An arginine on a strand of the molecular chaperone Hsp20, our target, sat among acidic and hydrophobic neighbours where a nanobody was modelled to bind. Every structure and outcome here came from computation, and none was measured in an experiment.

The target sequence: MIRELGRSLGNTVMETVGRAASRVQERRPLPVDLLESEDAFLAVFDAPGATSSDVQVRFDDDAVEVRIDRFRDFYEGFEMLVPGRGLSLDGRVSLPEDAAVDPDEADATLRRNGTLEVRIPKDGDESEMHVEAESTDIEDIEESTETTEDTDAPEA

The starting nanobody, numbered sequentially along its chain: QVQLQESGGGLVAAGGSLRLSCAASGNTSGLNVMGWYRQAPGKERELVASITYGGSTIYADSVKGRFTISRDNAKNTVYLAMASLKPEDTAVYYCAATKWLGLSDGPPPESTYDYWGQGTQVTVSS

Co-folded model of the target and the binder:
Amino acid sequence: MIRELGRSLGNTVMETVGRAASRVQERRPLPVDLLESEDAFLAVFDAPGATSSDVQVRFDDDAVEVRIDRFRDFYEGFEMLVPGRGLSLDGRVSLPEDAAVDPDEADATLRRNGTLEVRIPKDGDESEMHVEAESTDIEDIEESTETTEDTDAPEA
Amino acid sequence: QVQLQESGGGLVAAGGSLRLSCAASGNTSGLNVMGWYRQAPGKERELVASITYGGSTIYADSVKGRFTISRDNAKNTVYLAMASLKPEDTAVYYCAATKWLGLSDGPPPESTYDYWGQGTQVTVSS
Repeated sequence: MIRELGRSLGNTVMETVGRAASRVQERRPLPVDLLESEDAFLAVFDAPGATSSDVQVRFDDDAVEVRIDRFRDFYEGFEMLVPGRGLSLDGRVSLPEDAAVDPDEADATLRRNGTLEVRIPKDGDESEMHVEAESTDIEDIEESTETTEDTDAPEA
Repeated sequence: QVQLQESGGGLVAAGGSLRLSCAASGNTSGLNVMGWYRQAPGKERELVASITYGGSTIYADSVKGRFTISRDNAKNTVYLAMASLKPEDTAVYYCAATKWLGLSDGPPPESTYDYWGQGTQVTVSS
């Protein structure tokens, strides 16, 4: 009886420690790197133990956000002693102030190594349109074309 | 920050048609999924149809072939064309939208929708 109580208390302690650890993981943001190229930003999140069906991404408030709702597999014949892995994980990274981006064209890829890559293109206005101005405009820039739709189209 | 306004509901005879509209305003950049839910009296709210920014659609089985969802990204407006209406389609129809986008092909869970309209009543008389 006393040994059974000691073992039961030991199991309870292990389970309690595991749940505390899992909550700590769930409250800490997923680590992320933010990179920039000439035409895009790239956010690279740790996405441990996630499948594509576990992952949601969004862009809001000039930040990339990730949510992972993963679950534990069933292991027949095993008993959980320490439930230490967090199941609901989140990450966020803000883009630089004044970044001009097109979030509607963003895309995301989950790699096999457990990293999630979220690419957000920079706003692709036709400003490389280099205009020409003679009379009025001069517009040509790094590439080569003309075009001229008036850029005061109502674009926010 | 995003407001959704439905219109187009009303009373229609069975077999008739209606077209619902929902305009989004506010900070609408990145509004990846828009769609329609409905709730009939005494029932749980259920997905009717959803559409992504890129045009991919999902329909509830009960409305396939009768309802068509479409989206005008320039106007931030989603539409639901409802044809061959049945009394069982009677419900309050809610526009819903989210900036969350999943990486799988399934419909986003209802809990991912952060923005909801006030609802518009559709009543189909027998």

That arginine was the target's Arg58. From the binder's CDR3 loop, Asp114 formed a salt bridge with it, Lys99 paired with target Asp60, and Trp100 lay across that strand and its neighbour. Binder Leu101 and Leu103 made backbone hydrogen bonds with target Val57 and Val55, while CDR1 and CDR2 met a target loop at Asp104.

The first trial put lysine in place of the binder's Gly30 and tyrosine in place of Asp114, for a large predicted loss. Glycine's backbone had hydrogen-bonded to target Asp104, and tyrosine could not replace the salt bridge to Arg58. The mutant could not be placed reliably, and neither mutation could be singled out.

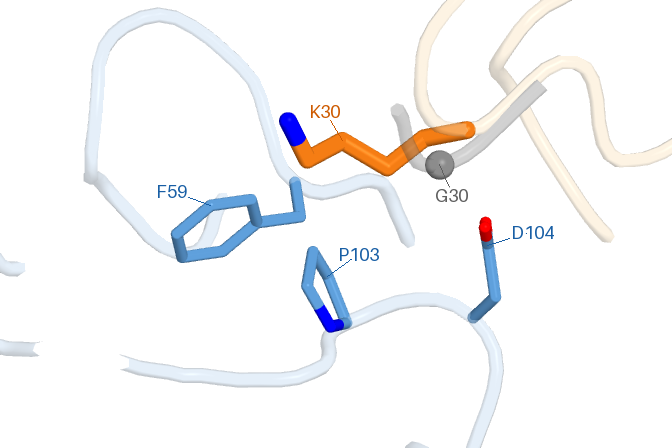
Lysine in place of Gly30 near target Phe59, Pro103 and Asp104, with the old side chain gray, the new one orange and target residues blue. Each close-up shows one of several predicted models, with close polar atoms joined by dashes; the discussion ignores those that don't recur across predictions.

Asparagine in place of Tyr53, with tyrosine in place of Leu103, also brought a large predicted loss. Tyr53 had rested against target Asp104, and Leu103 against target Ser52 and Val55. Where their replacements would sit remained uncertain.

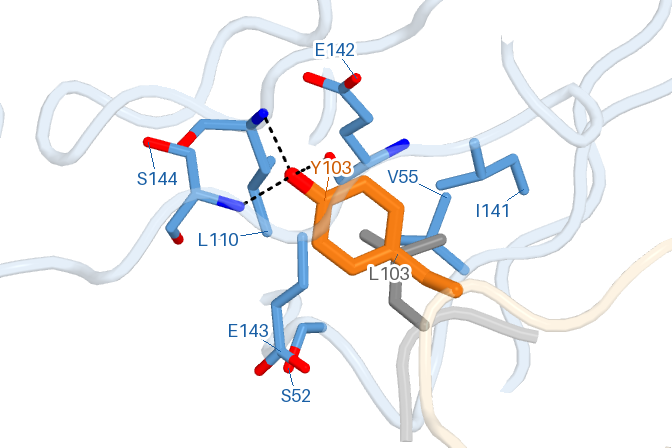
Tyrosine in place of Leu103, near target Ser52, Val55 and Leu110.

Next came tryptophan in place of Lys99, and the predicted loss was large. Lysine had lain against target Arg58 while pairing with Asp60. No dependable arrangement emerged, but a bulky, neutral ring could not have supplied that charge pairing.

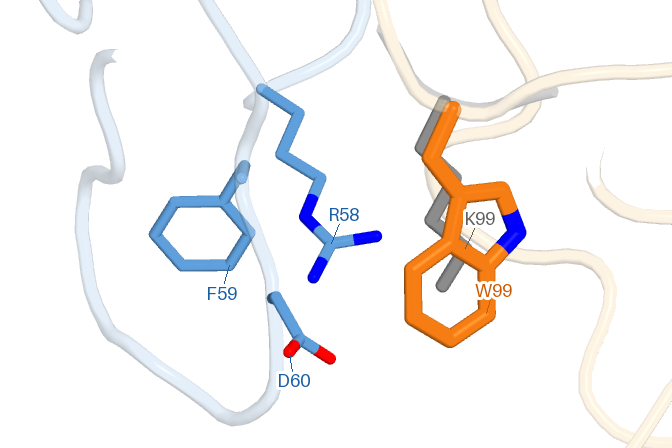
Tryptophan in place of Lys99, beside target Arg58, Phe59 and Asp60.

Asparagine in place of Leu103 gave a large predicted loss. The new contacts were unresolved, though a polar amide was plausibly a poor substitute for leucine's hydrophobic contact with target Val55.

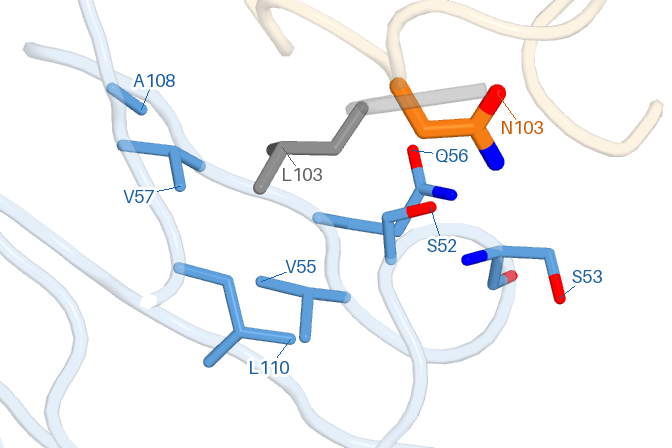
Asparagine in place of Leu103, among target Ser52, Val55, Ala108 and Leu110.

The fifth trial combined glycine in place of Tyr53 with arginine in place of Lys99, at a large predicted loss. Arginine kept the positive charge that had paired with target Asp60, while glycine removed the ring that had touched Asp104. With no trustworthy structure, the cause stayed open, and the starting design remained the best design so far.

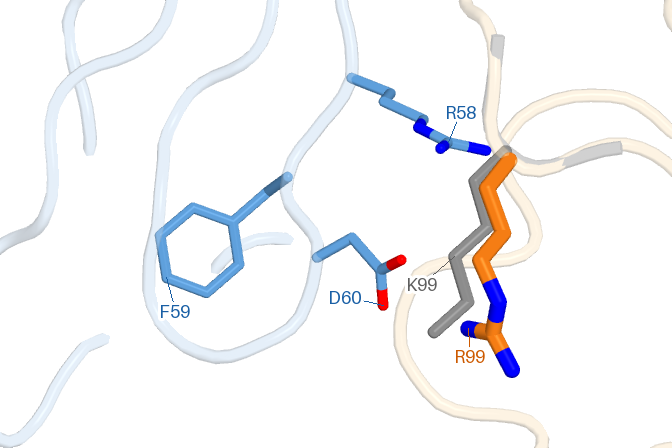
Arginine in place of Lys99, beside target Arg58, Phe59 and Asp60.

Phenylalanine in place of Leu101 produced a predicted gain. The backbone bond to target Val57 survived, and the ring now pressed against target Val57, Ala106, Asp107 and Ala108, apparently filling space that leucine had left. Binder Leu103 lost its backbone bond to Val55 but reached target Ala108. This mutation was carried forward.

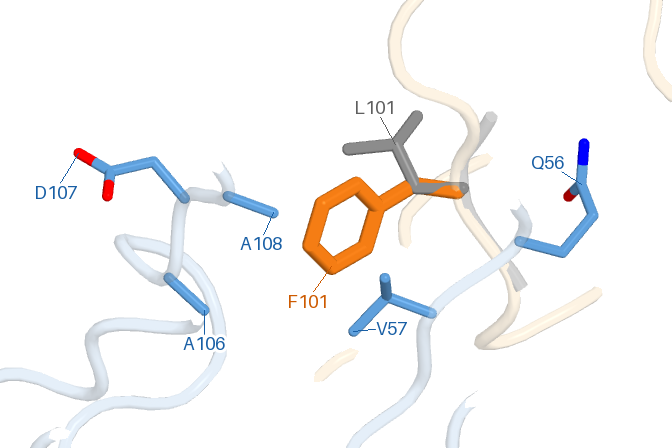
Phenylalanine in place of Leu101, near target Val57, Ala106, Asp107 and Ala108.

In CDR1, arginine in place of Asn32 brought a predicted gain and was also kept. Asparagine had only grazed target Asp104. The longer, positive arginine lay against that acidic residue and hydrogen-bonded to the backbone of target Ala106, while binder Ser104 lost contact with target Ser53.

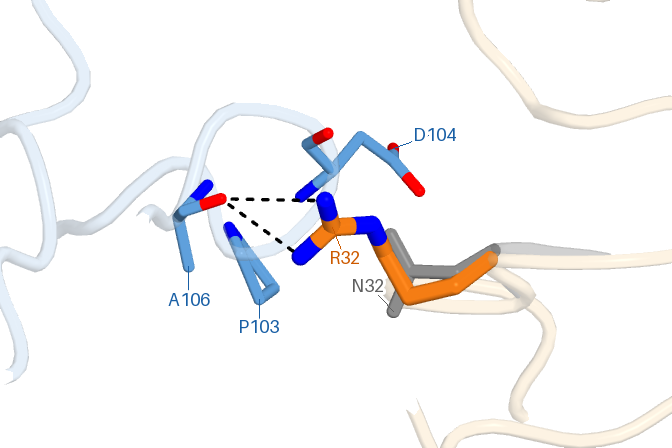
Arginine in place of Asn32 near target Pro103, Asp104 and Ala106, with the old binder laid onto the new pose.

Valine in place of Phe101 led to a large predicted loss. The backbone bond to target Val57 remained, but the ring's packing disappeared. Valine was hydrophobic too, yet probably too short to reach target Ala106 and Ala108.

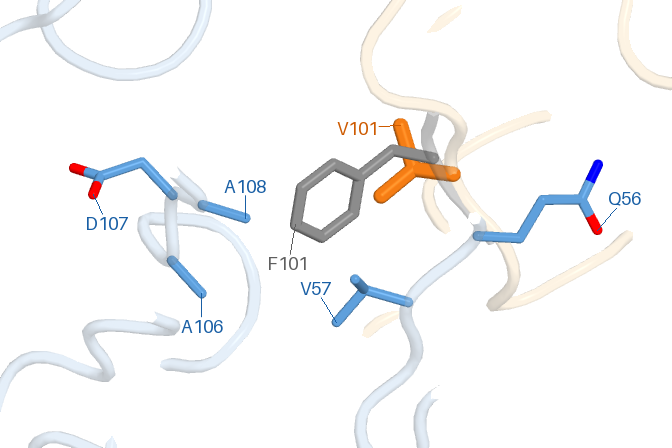
Valine in place of Phe101, near target Val57, Ala106 and Ala108.

Leucine in place of Phe101, restoring the original residue, gave a predicted loss. The ring's contacts again vanished, and binder Leu103 left target Leu110, although it recovered its backbone bond to Val55. The order of phenylalanine, leucine, then valine suggested that this position rewarded reach and surface area.

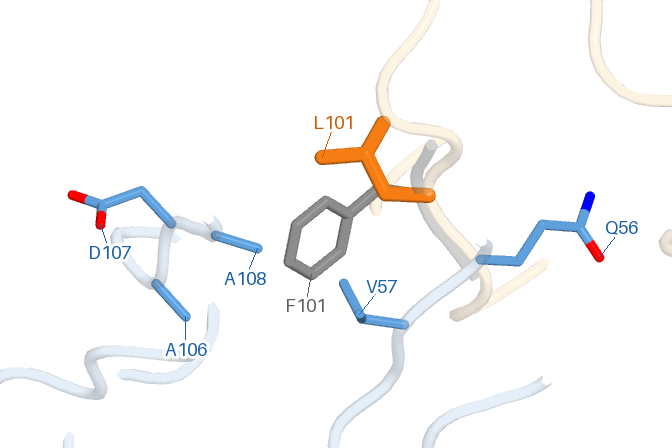
Leucine in place of Phe101, near target Val57, Ala106 and Ala108.

The tenth trial put glutamine in place of Trp100, and a large predicted loss followed. Tryptophan had covered target Gln56, Val57, Arg58, Glu65 and Arg67. Glutamine touched only Arg58, which binder Lys99 no longer contacted. The broad indole presumably suited a surface formed by the long stems of polar side chains.

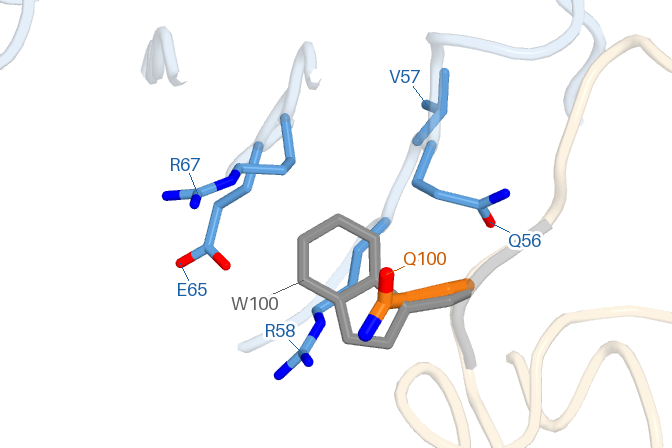
Glutamine in place of Trp100, with target Gln56, Val57, Arg58, Glu65 and Arg67.

Isoleucine in place of Ser104 left the prediction essentially unchanged. Serine had merely brushed target Ser52 and Ser53, whereas isoleucine settled against both. Covering small polar residues with hydrocarbon seemed to offer little, and the binder kept its serine.

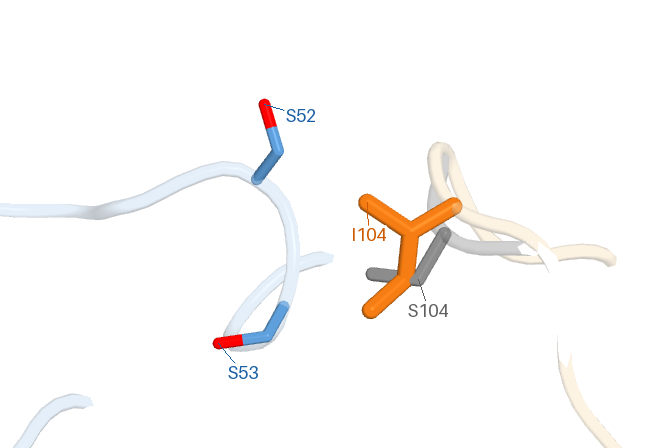
Isoleucine in place of Ser104, beside target Ser52 and Ser53.

Tryptophan in place of Ser29, together with tyrosine in place of Lys99, gave a large predicted loss. Tryptophan made fuller contact with target Pro103, and tyrosine still touched Arg58, but the salt bridge to target Asp60 was gone. That missing charge was a plausible cause, though the pair could not be separated.

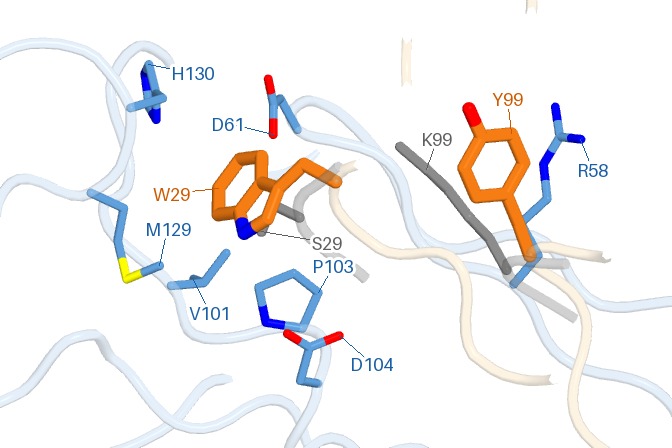
Tryptophan in place of Ser29 and tyrosine in place of Lys99, with target Arg58, Pro103 and Asp104.

With tyrosine in place of Arg32, the outcome was a predicted loss. The hydrogen bond to the target backbone moved from Ala106 to Pro103, and the ring lay against target Pro103 and Asp104. These contacts did not readily explain the decline.

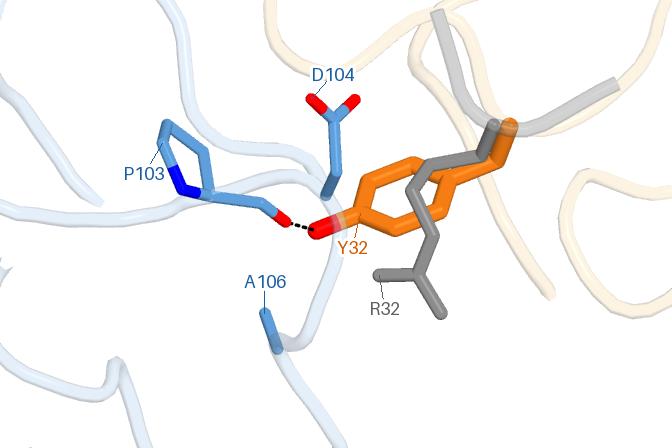
Tyrosine in place of Arg32, near target Pro103, Asp104 and Ala106.

Alanine in place of Arg32 made no appreciable predicted difference, although alanine held no lasting contact with the target. Arginine stayed, but its contacts now looked dispensable. The earlier gain may have owed as much to removing asparagine as to adding arginine.

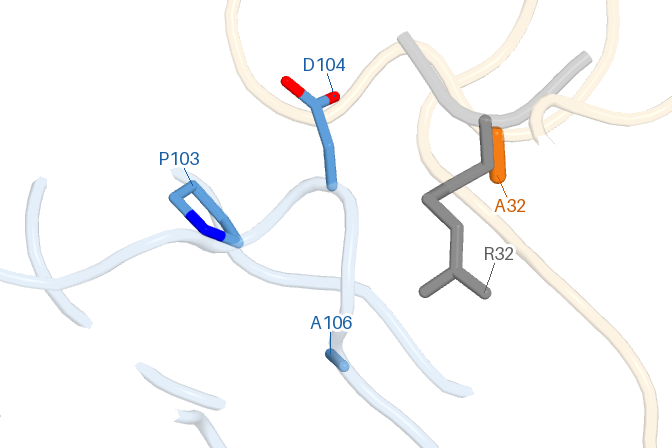
Alanine in place of Arg32, near target Pro103, Asp104 and Ala106.

Asparagine in place of Trp100 caused a large predicted loss. As with glutamine, a footprint spanning neighbouring target strands shrank to Arg58 alone, supporting the idea that the ring's breadth mattered.

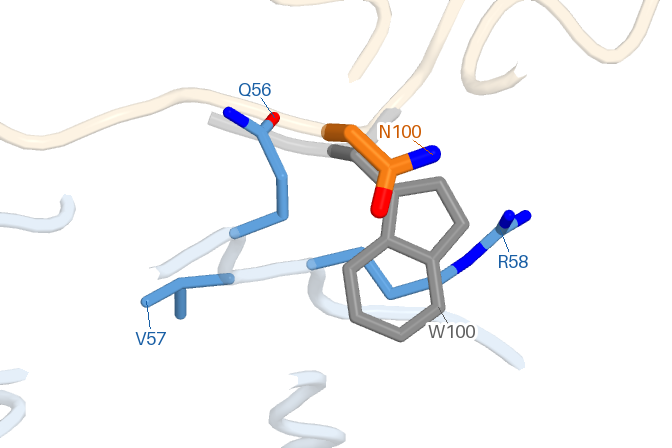
Asparagine in place of Trp100 near target Gln56, Val57 and Arg58, with the old binder laid onto the new pose.

Phenylalanine in place of Gly30 resulted in a large predicted loss. The ring reached target Phe59, Pro103 and Asp104, but the backbone hydrogen bond to Asp104 disappeared, as did binder Arg32's packing there. Glycine's small size or flexibility probably let the loops meet closely.

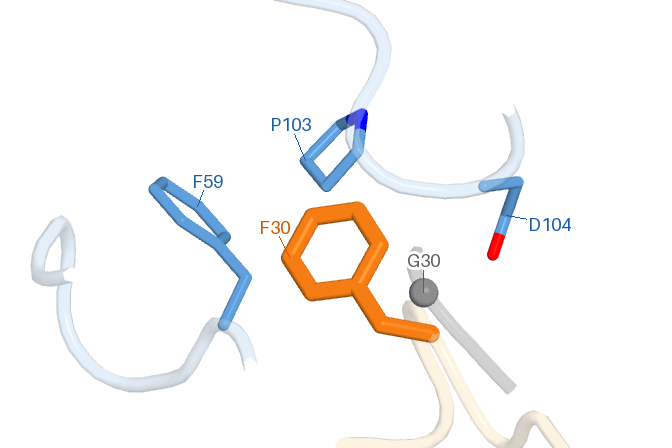
Phenylalanine in place of Gly30, near target Phe59, Pro103 and Asp104.

Leucine in place of Pro108, with glutamate in place of Asp114, yielded a predicted gain, and both entered the best design so far. Glutamate preserved the salt bridge to target Arg58 with a longer reach, while leucine skimmed target Gln56, where proline had made no stable contact. The binder shifted, its Thr112 hydrogen-bonding to Gln56 and its Ser104 returning to target Ser53. Either mutation, or both, could have been responsible.

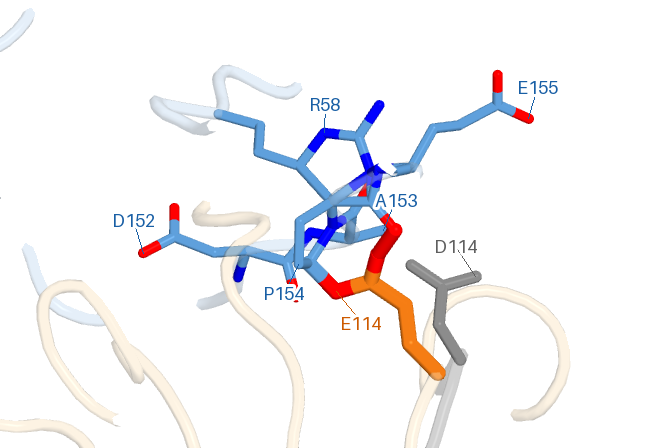
Glutamate in place of Asp114, with target Arg58 and residues Asp152 to Glu155.

Asparagine in place of Leu108 left the prediction about level and was not kept. Both side chains only grazed target Gln56. The binder shifted again, losing Thr112's bond to Gln56 and gaining one from its Asn27 to target Asp60. Leucine itself thus seemed unnecessary, though removing proline might still have mattered.

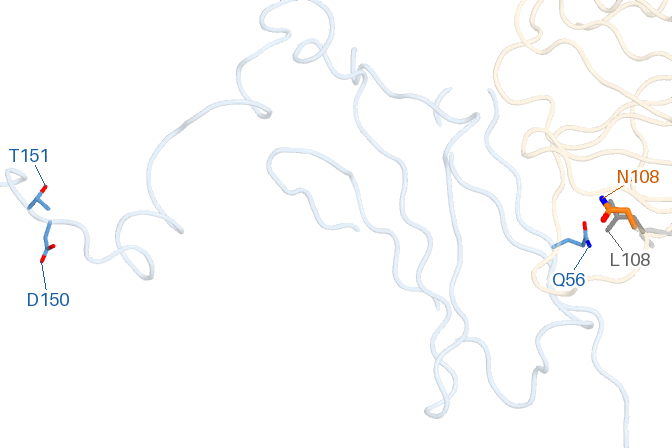
Asparagine in place of Leu108, with target Gln56, Asp150 and Thr151.

The best design overall carried Arg32, Phe101, Leu108 and Glu114, with a confidently modelled interface and a large predicted gain over the start.

Its sequence: QVQLQESGGGLVAAGGSLRLSCAASGNTSGLRVMGWYRQAPGKERELVASITYGGSTIYADSVKGRFTISRDNAKNTVYLAMASLKPEDTAVYYCAATKWFGLSDGPLPESTYEYWGQGTQVTVSS

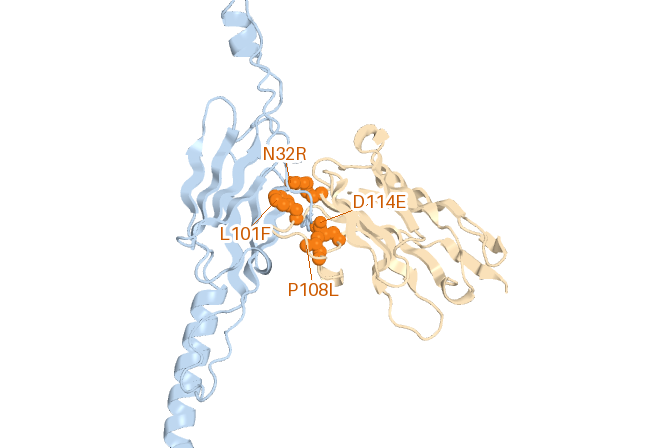
The whole final complex, with the target pale blue, the binder pale orange and side chains that differ from the start as orange spheres.

So what did this target want from a binder? The predictions favored a broad tryptophan at binder position 100 across the target's strands, a phenylalanine at 101 reaching from target Val57 to Ala108, and a hydrophobic leucine at 103 beside target Val55 and Leu110. Around that core they favored complementary charges, with lysine at 99 for target Asp60 and an acidic residue at 114 for Arg58, though position 114 was never tested alone. They also favored glycine at 30, its backbone bonded to target Asp104.

Binder positions 104 and 108 tolerated the mutations tried, and 32 accepted arginine or alanine better than asparagine or tyrosine. The predictions argued against shrinking the aromatics at 100 and 101, putting a polar amide at 103, or placing bulky rings at 30 and 99, even where a ring made new contacts.